# Substitutions in a minibinder against a bacterial winged helix-turn-helix transcriptional regulator

The target, a bacterial winged helix-turn-helix transcriptional regulator, had the sequence: MEAVLKAIAAPRRRQILALVRDGELSAGEIAEHFDVTRPAVSQHLTVLKEAGLVSERRNGTRRLYRARPEGLGELKAFFEEFWDERLDALKREAEREERAKRGSSRAGN

The starting minibinder, 89 residues long, was: SSLREMESEVLKKILEEEDAEEAYRRLRAALERALRENPKITDREGRRILRMLEVISEMMKGFSDFMKILFLLFIAEKLFDEAKRLARR

Co-folded model of the target and the binder:
């Protein structure tokens, strides 16, 4: 998980992952999208690939990159567990607030 | 703008952020607008969704700004999914 967190610490690498989540793009196409140099994008893609966050597919003379959803699996699982624990607490808090409203003789519709 | 469009726009802005406080403000503003502009979502339901954001953001104390931003992206999806569910009724 540490390598993944380091790879997505840069906002541009997060933007690249979002761009290639649902489709494949070459380094050149990504560079055009962000109006930056191709070598800069290639450097970002290397970092993302080494962290397991993108996959590379050869199509003729081009290399196409796509987000690898499995690479975020551990981080996503952490947030899912955190969310689930807090959701139960939020439900109990909402129920207490509704009960208090009814008990004040101003219970709403 | 549709709920999907508002969600997509705010996620793009949060993806660019390095300041967690700004990311929170953008998410809150986008949710407030989305809930207010959707006639199928009651004022009570809208307030509940915003309260969930507030409580969860307080529970992020101790996270680095970076971790807060990542969690806000995750939270944004969850809260917009809830809004979409209410809008489909």
């Amino acid at each position: 998980m540490e390598a993944v967190l380091k790879a997505i610490a840069a906002p541009r690498r997060r933007q690249i992952l979002a761009l290639v989540r649902d489709g494949e793009l070459s380094a050149g196409e990504i560079a055009e999208h962000f109006d930056v140099t191709r070598p800069a994008v290639s450097q970002h893609l290397t970092v993302l690939k080494e962290a397991g966050l993108v996959s590379e597919r050869r199509n003729g003379t081009r290399r196409l990159y796509r987000a690898r959803p499995e690479g975020l699996g551990e981080l996503k699982a952490f947030f899912e567990e955190f969310w689930d624990e807090r959701l139960d607490a939020l439900k109990r808090e909402a129920e207490r607030e509704e009960r208090a409203k009814r008990g004040s003789s101003r219970a709403g519709n | 703008s549709s709920l999907r469009e508002m969600e997509s726009e705010v996620l793009k802005k949060i993806l660019e952020e390095e300041d967690a406080e700004e990311a929170y403000r953008r998410l809150r503003a986008a949710l407030e607008r989305a809930l207010r502009e959707n006639p199928k979502i009651t004022d009570r339901e809208g307030r509940r969704i915003l309260r969930m954001l507030e409580v969860i953001s307080e529970m992020m104390k101790g996270f680095s700004d970076f971790m807060k931003i990542l969690f806000l992206l995750f939270i944004a999806e969850k809260l917009f999914d809830e809004a979409k569910r209410l809008a489909r009724r």

The site was largely helical and hydrophobic. Binder helix 4 covered target L5, I8, A9, F79, F82 and W83, while helix 3 ran along target F82, W83, R86 and L90. At the margins, target E80, E93 and E98 formed salt bridges, and target R14 hydrogen-bonded to the binder backbone near the end of helix 1.

Nothing was measured in the laboratory: all structures and effects on binding were computed. Each step compared a variant of the binder with the incumbent, the best design up to that point.

## 1. Positions 56, 66 and 74

With I56→F, F66→W and F74→Y, predicted affinity fell steeply. Binder I56 had rested on target W83 and L90, F66 on target L5, I8 and A9, and F74 on target F79, E80 and W83. The variant could not be placed reliably, so crowding by the larger side chains was only a possible cause.

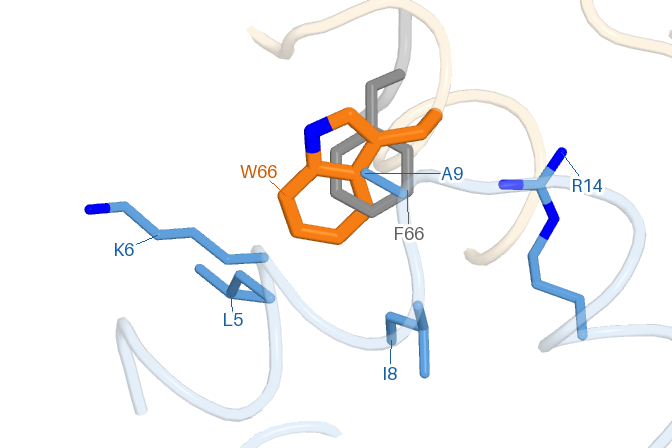
Binder F66→W near target L5, I8 and A9, with the old side chain gray, the new one orange and target residues blue. Each close-up shows one of several predicted models, with close polar atoms joined by dashes; the text goes by what most predictions agree on, which may be fewer bonds.

## 2. Position 59

M59→G was predicted to be beneficial and gave a new incumbent. The methionine had lain against target F82 and R86, which glycine only grazed. Binder V55 gained a backbone hydrogen bond to target R86, and binder I75 and L79 reached target W83, although binder L15 lost its bond to target R14. Removing the side chain may have let the helices settle closer.

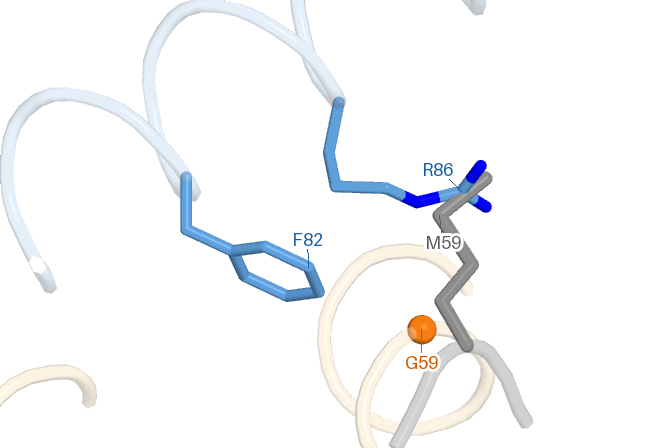
Binder M59→G beside target F82 and R86.

## 3. Positions 15, 55 and 79

The combination L15→F, V55→M and L79→P was a far poorer predicted binder. The original residues had touched target R14, L90 and W83, respectively, and no dependable complex emerged for their replacements. Proline, which lacks a backbone amide hydrogen, may have disrupted helix 4, but its effect was not isolated.

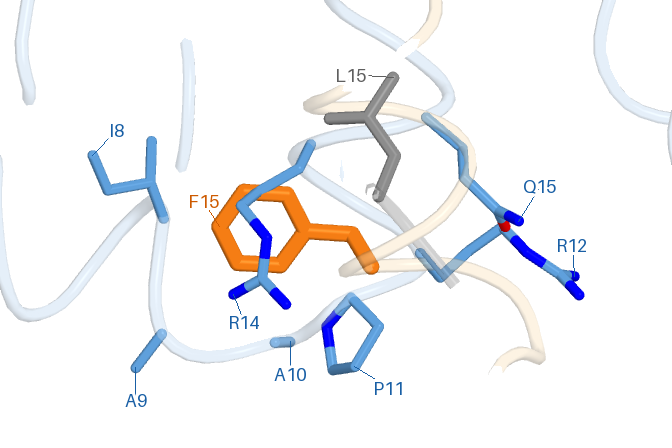
Binder L15→F, overlaid on the earlier design's pose, near target P11, R14 and Q15.

## 4. Positions 60 and 71

M60→Y with F71→D was predicted to be severely deleterious. Binder M60 had only brushed target F82, whereas binder F71 had nestled against target F79 and F82. The new binding geometry was uncertain, though a carboxylate would probably be costly to bury among those rings.

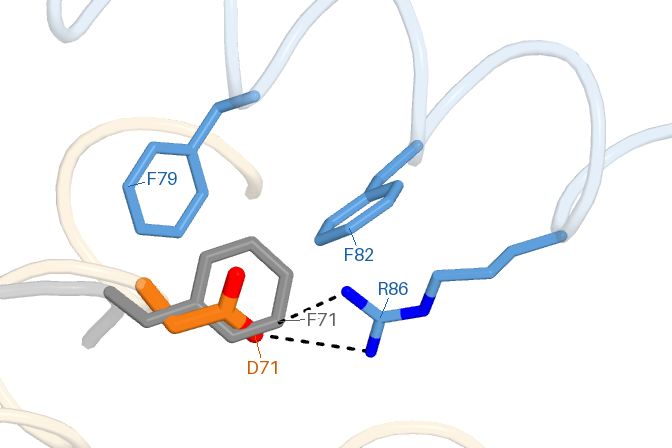
Binder F71→D with target F79, F82 and R86.

## 5. Position 17

E17→A lowered predicted affinity and was not retained. This binder loop residue had made a backbone hydrogen bond to target R14, while alanine held no lasting contact. Since alanine has the same backbone groups, the loss probably reflected how the loop sat in this design.

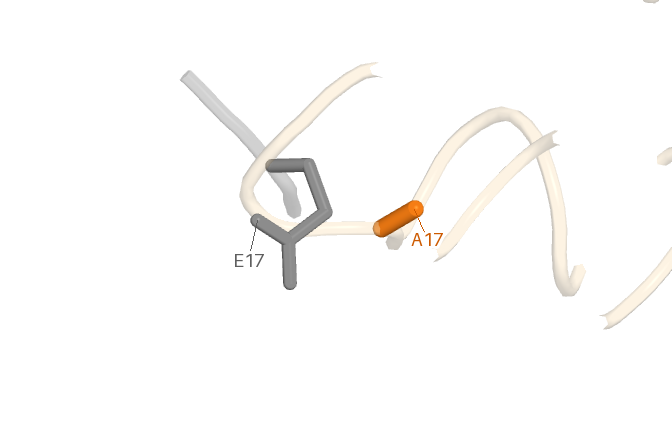
E17→A in the binder loop.

## 6. Positions 63 and 75

F63→Y and I75→A together produced a better predicted binder, which became the incumbent. Loop residue 63 left target F82 and barely reached target F78, while alanine at 75 made little contact with target W83. Elsewhere, binder R48 gained packing against target A94 and a salt bridge to target E97. The benefit may therefore have come from repositioning, as the local contacts did not explain it.

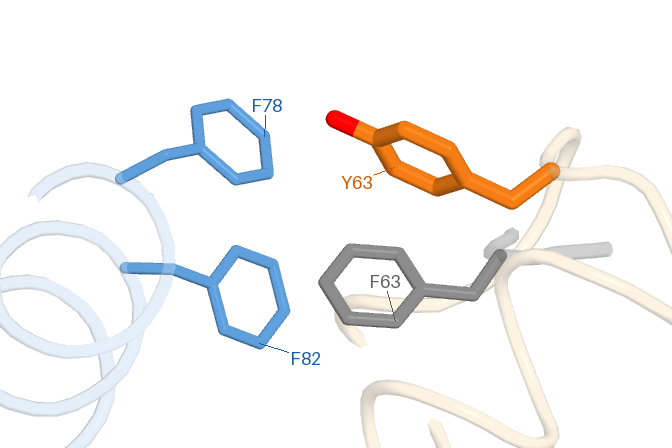
Binder F63→Y near target F78 and F82.

## 7. Positions 48 and 78

R48→M with K78→N was predicted to be neutral, and the incumbent stood. Their salt bridges to target E97 and E80 disappeared, but the methionine lay against target L90 and A94, and the asparagine still met target W83. Either those bridges mattered little or new contacts, including one between binder R44 and target E98, compensated.

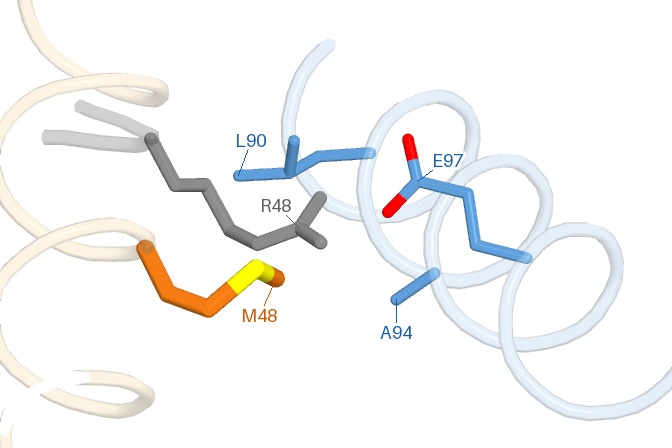
Binder R48→M with target L90, A94 and E97.

## 8. Positions 16 and 48

Predicted affinity hardly moved with E16→L and R48→L, and neither was kept. On helix 1, binder L16 settled against target Q15. Binder L48 gave up the arginine's contacts with target A94 and E97 and only skimmed target L90, again suggesting a replaceable salt bridge.

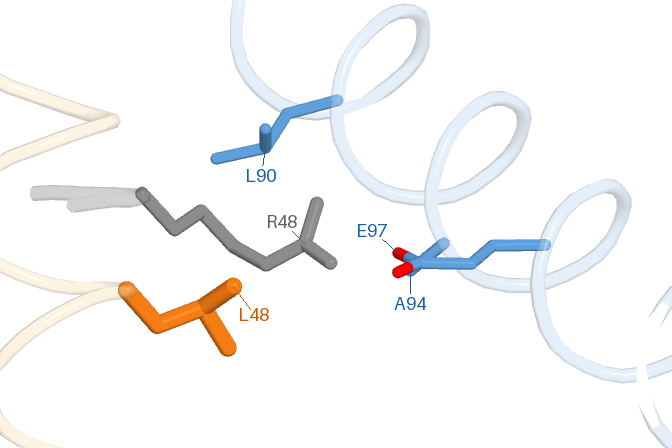
Binder R48→L with target L90, A94 and E97.

## 9. Positions 59 and 79

G59→S and L79→M were jointly predicted to be harmful. The serine touched target F82 and hydrogen-bonded to target R86, and the methionine kept the contact with target W83. However, binder R48 lost target A94 and E97. Even a small side chain at 59 may have displaced helix 3, although L79→M could have contributed.

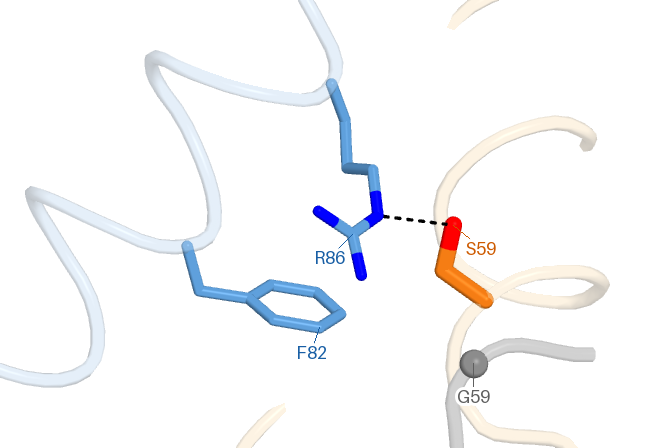
Binder G59→S beside target F82 and R86.

## 10. Positions 44, 52 and 70

Predicted affinity fell with R44→K, M52→I and L70→F. The lysine did not maintain the arginine's salt bridge to target E97. The isoleucine preserved packing against target W83, L87 and L90, and the phenylalanine added target L75 to I8 and F79. Binder R48 also lost target E97, so electrostatic losses may have outweighed the added packing.

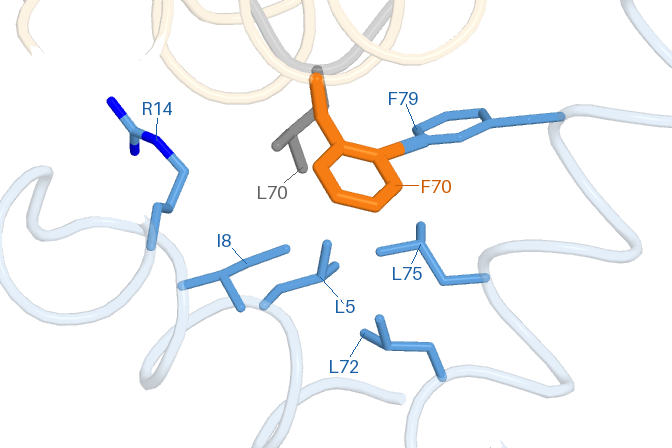
Binder L70→F among target I8, L75 and F79.

## 11. Positions 48 and 52

R48→F with M52→K was predicted to be helpful, and both were carried forward. Position 48 exchanged target A94 and E97 for L90, a suitable nonpolar partner for an aromatic ring. Of the methionine's target partners W83, L87 and L90, the lysine retained only L87. These contacts did not readily account for the gain.

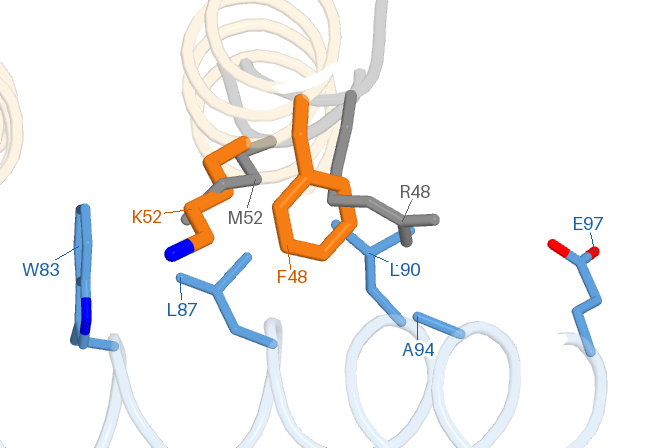
Binder R48→F and M52→K near target W83, L87, L90 and E97.

## 12. Positions 44 and 70

The variant carrying R44→H and L70→Y was a poorer predicted binder. Histidine forfeited the salt bridge that binder R44 now made with target E98. Tyrosine kept target F79 and reached L5 and L75, but both it and binder F66 lost target I8. As in step 10, the removal of R44 could not be separated from the aromatic ring at 70.

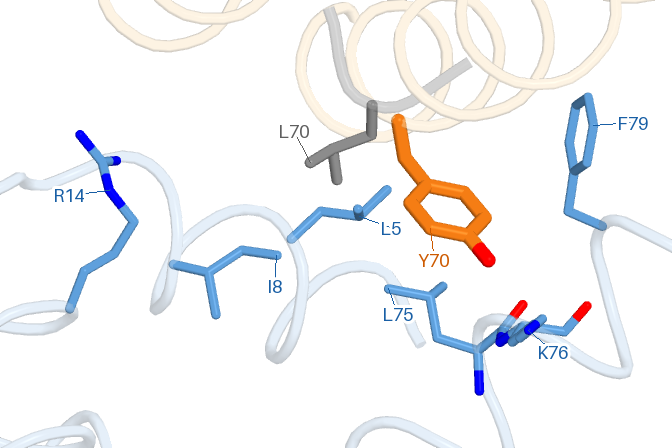
Binder L70→Y among target L5, I8, L75 and F79.

## 13. Positions 56, 57 and 66

Predicted affinity rose with I56→M, S57→A and F66→A, all of which entered the incumbent. The methionine kept target W83 and R86 and traded F82 for L87. Position 57 had no persistent contact either way, and alanine at 66 retained only target A9. Binder M60 now engaged target F82, and binder M67 target L75 and F78, suggesting that the group allowed neighbouring residues to fit better.

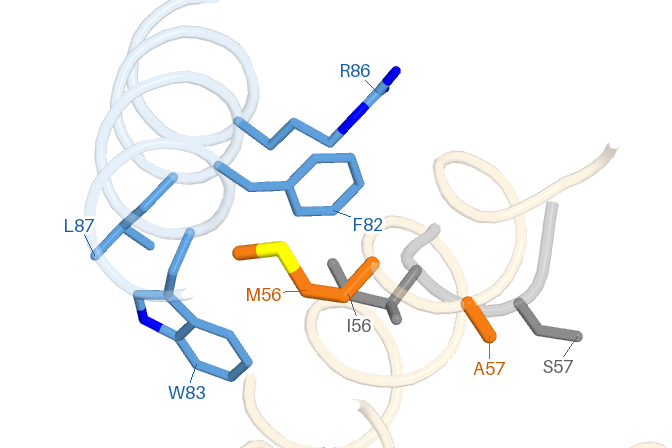
Binder I56→M and S57→A with target F82, W83, R86 and L87.

## 14. Positions 48, 59 and 74

F48→K, G59→L and F74→L were together predicted to be strongly deleterious. Position 48 lost target L90, and position 74 lost target E80 and W83, keeping only F79. Leucine at 59 pressed against target F82 and R86, while binder M56 lost target R86 and L87. Both reduced aromatic packing and renewed bulk at 59 were plausible causes.

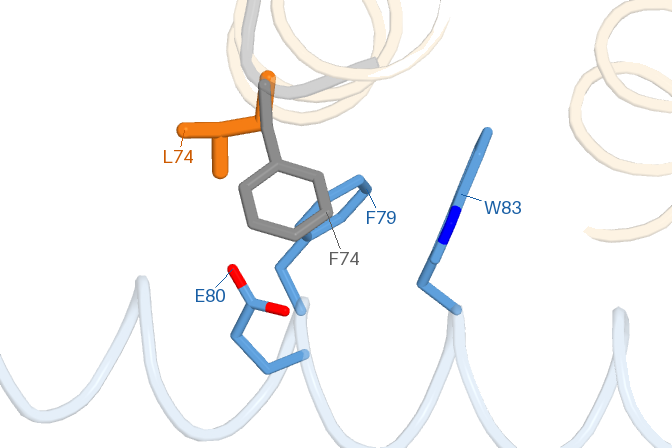
Binder F74→L near target F79, E80 and W83.

## 15. Position 17

E17→A, applied to the current incumbent, raised predicted affinity and was retained. Unlike in step 5, the backbone hydrogen bond to target R14 survived. Helix 1 also gained contacts, with binder L11 meeting target R21 and binder L15 meeting target L17 and A18. The effect apparently depended on the substitutions accumulated in between.

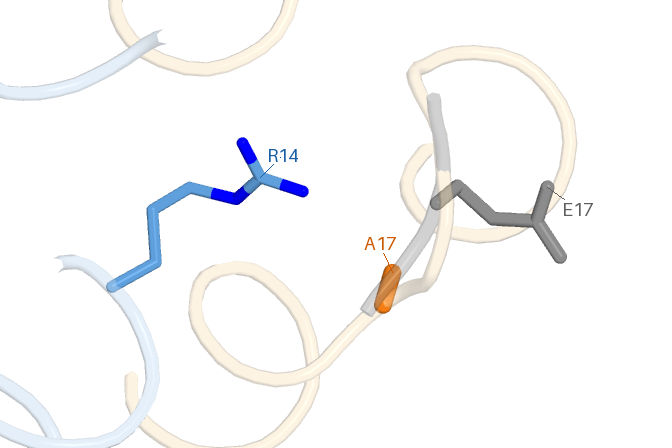
Binder E17→A beside target R14.

## 16. Position 12

K12→R was predicted to be harmless but offered no advantage, so the incumbent remained. On helix 1, the lysine had made glancing contact with target A18, R21 and D22, and the arginine did so only with A18. Little change was consistent with conserving charge at a peripheral position.

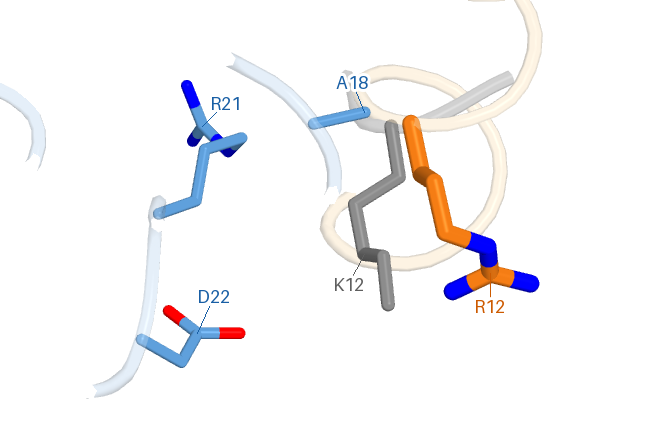
Binder K12→R near target A18, R21 and D22.

## The best design and the target's preferences

The variant from step 15 ranked highest and was a far better predicted binder than the start. It carried E17→A, R48→F, M52→K, I56→M, S57→A, M59→G, F63→Y, F66→A and I75→A.

Its sequence was: SSLREMESEVLKKILEAEDAEEAYRRLRAALERALRENPKITDREGRFILRKLEVMAEGMKGYSDAMKILFLLFAAEKLFDEAKRLARR

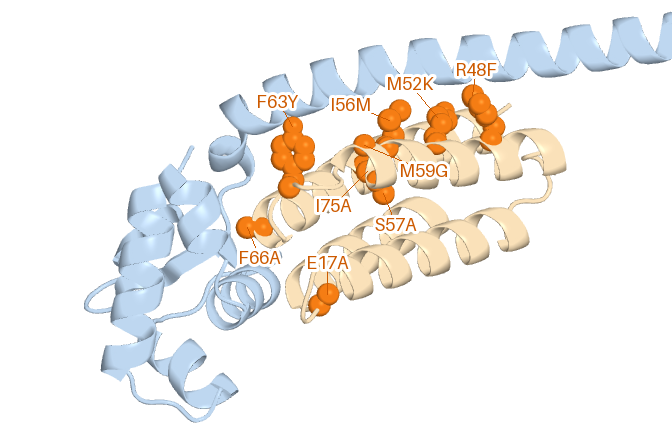
The final complex, with the target pale blue, the binder pale orange and side chains differing from the start as orange spheres.

The predictions favored a hydrophobic face on binder helix 4, with aromatic F71 and F74 against target F79 and W83, and aliphatic M67 and L70 against target L5, I8 and L75. On helix 3, they favored F48, V55, M56 and the long side chain of K52 over target L87 and L90. Small residues accompanied these: glycine at 59, which was tested alone, and alanines at 66 and 75, which arrived in groups. At the margins, the best design hydrogen-bonded its backbone to target R14 and paired binder R51 and K78 with target E93 and E80, although the latter bridge appeared replaceable.

The predictions disfavored combinations that restored a side chain at binder position 59, introduced aspartate at 71 or proline at 79, replaced F74, or coupled an aromatic residue at 70 with the loss of R44. Overall, they appeared to reward the fit of whole helices more than added contact at any one position.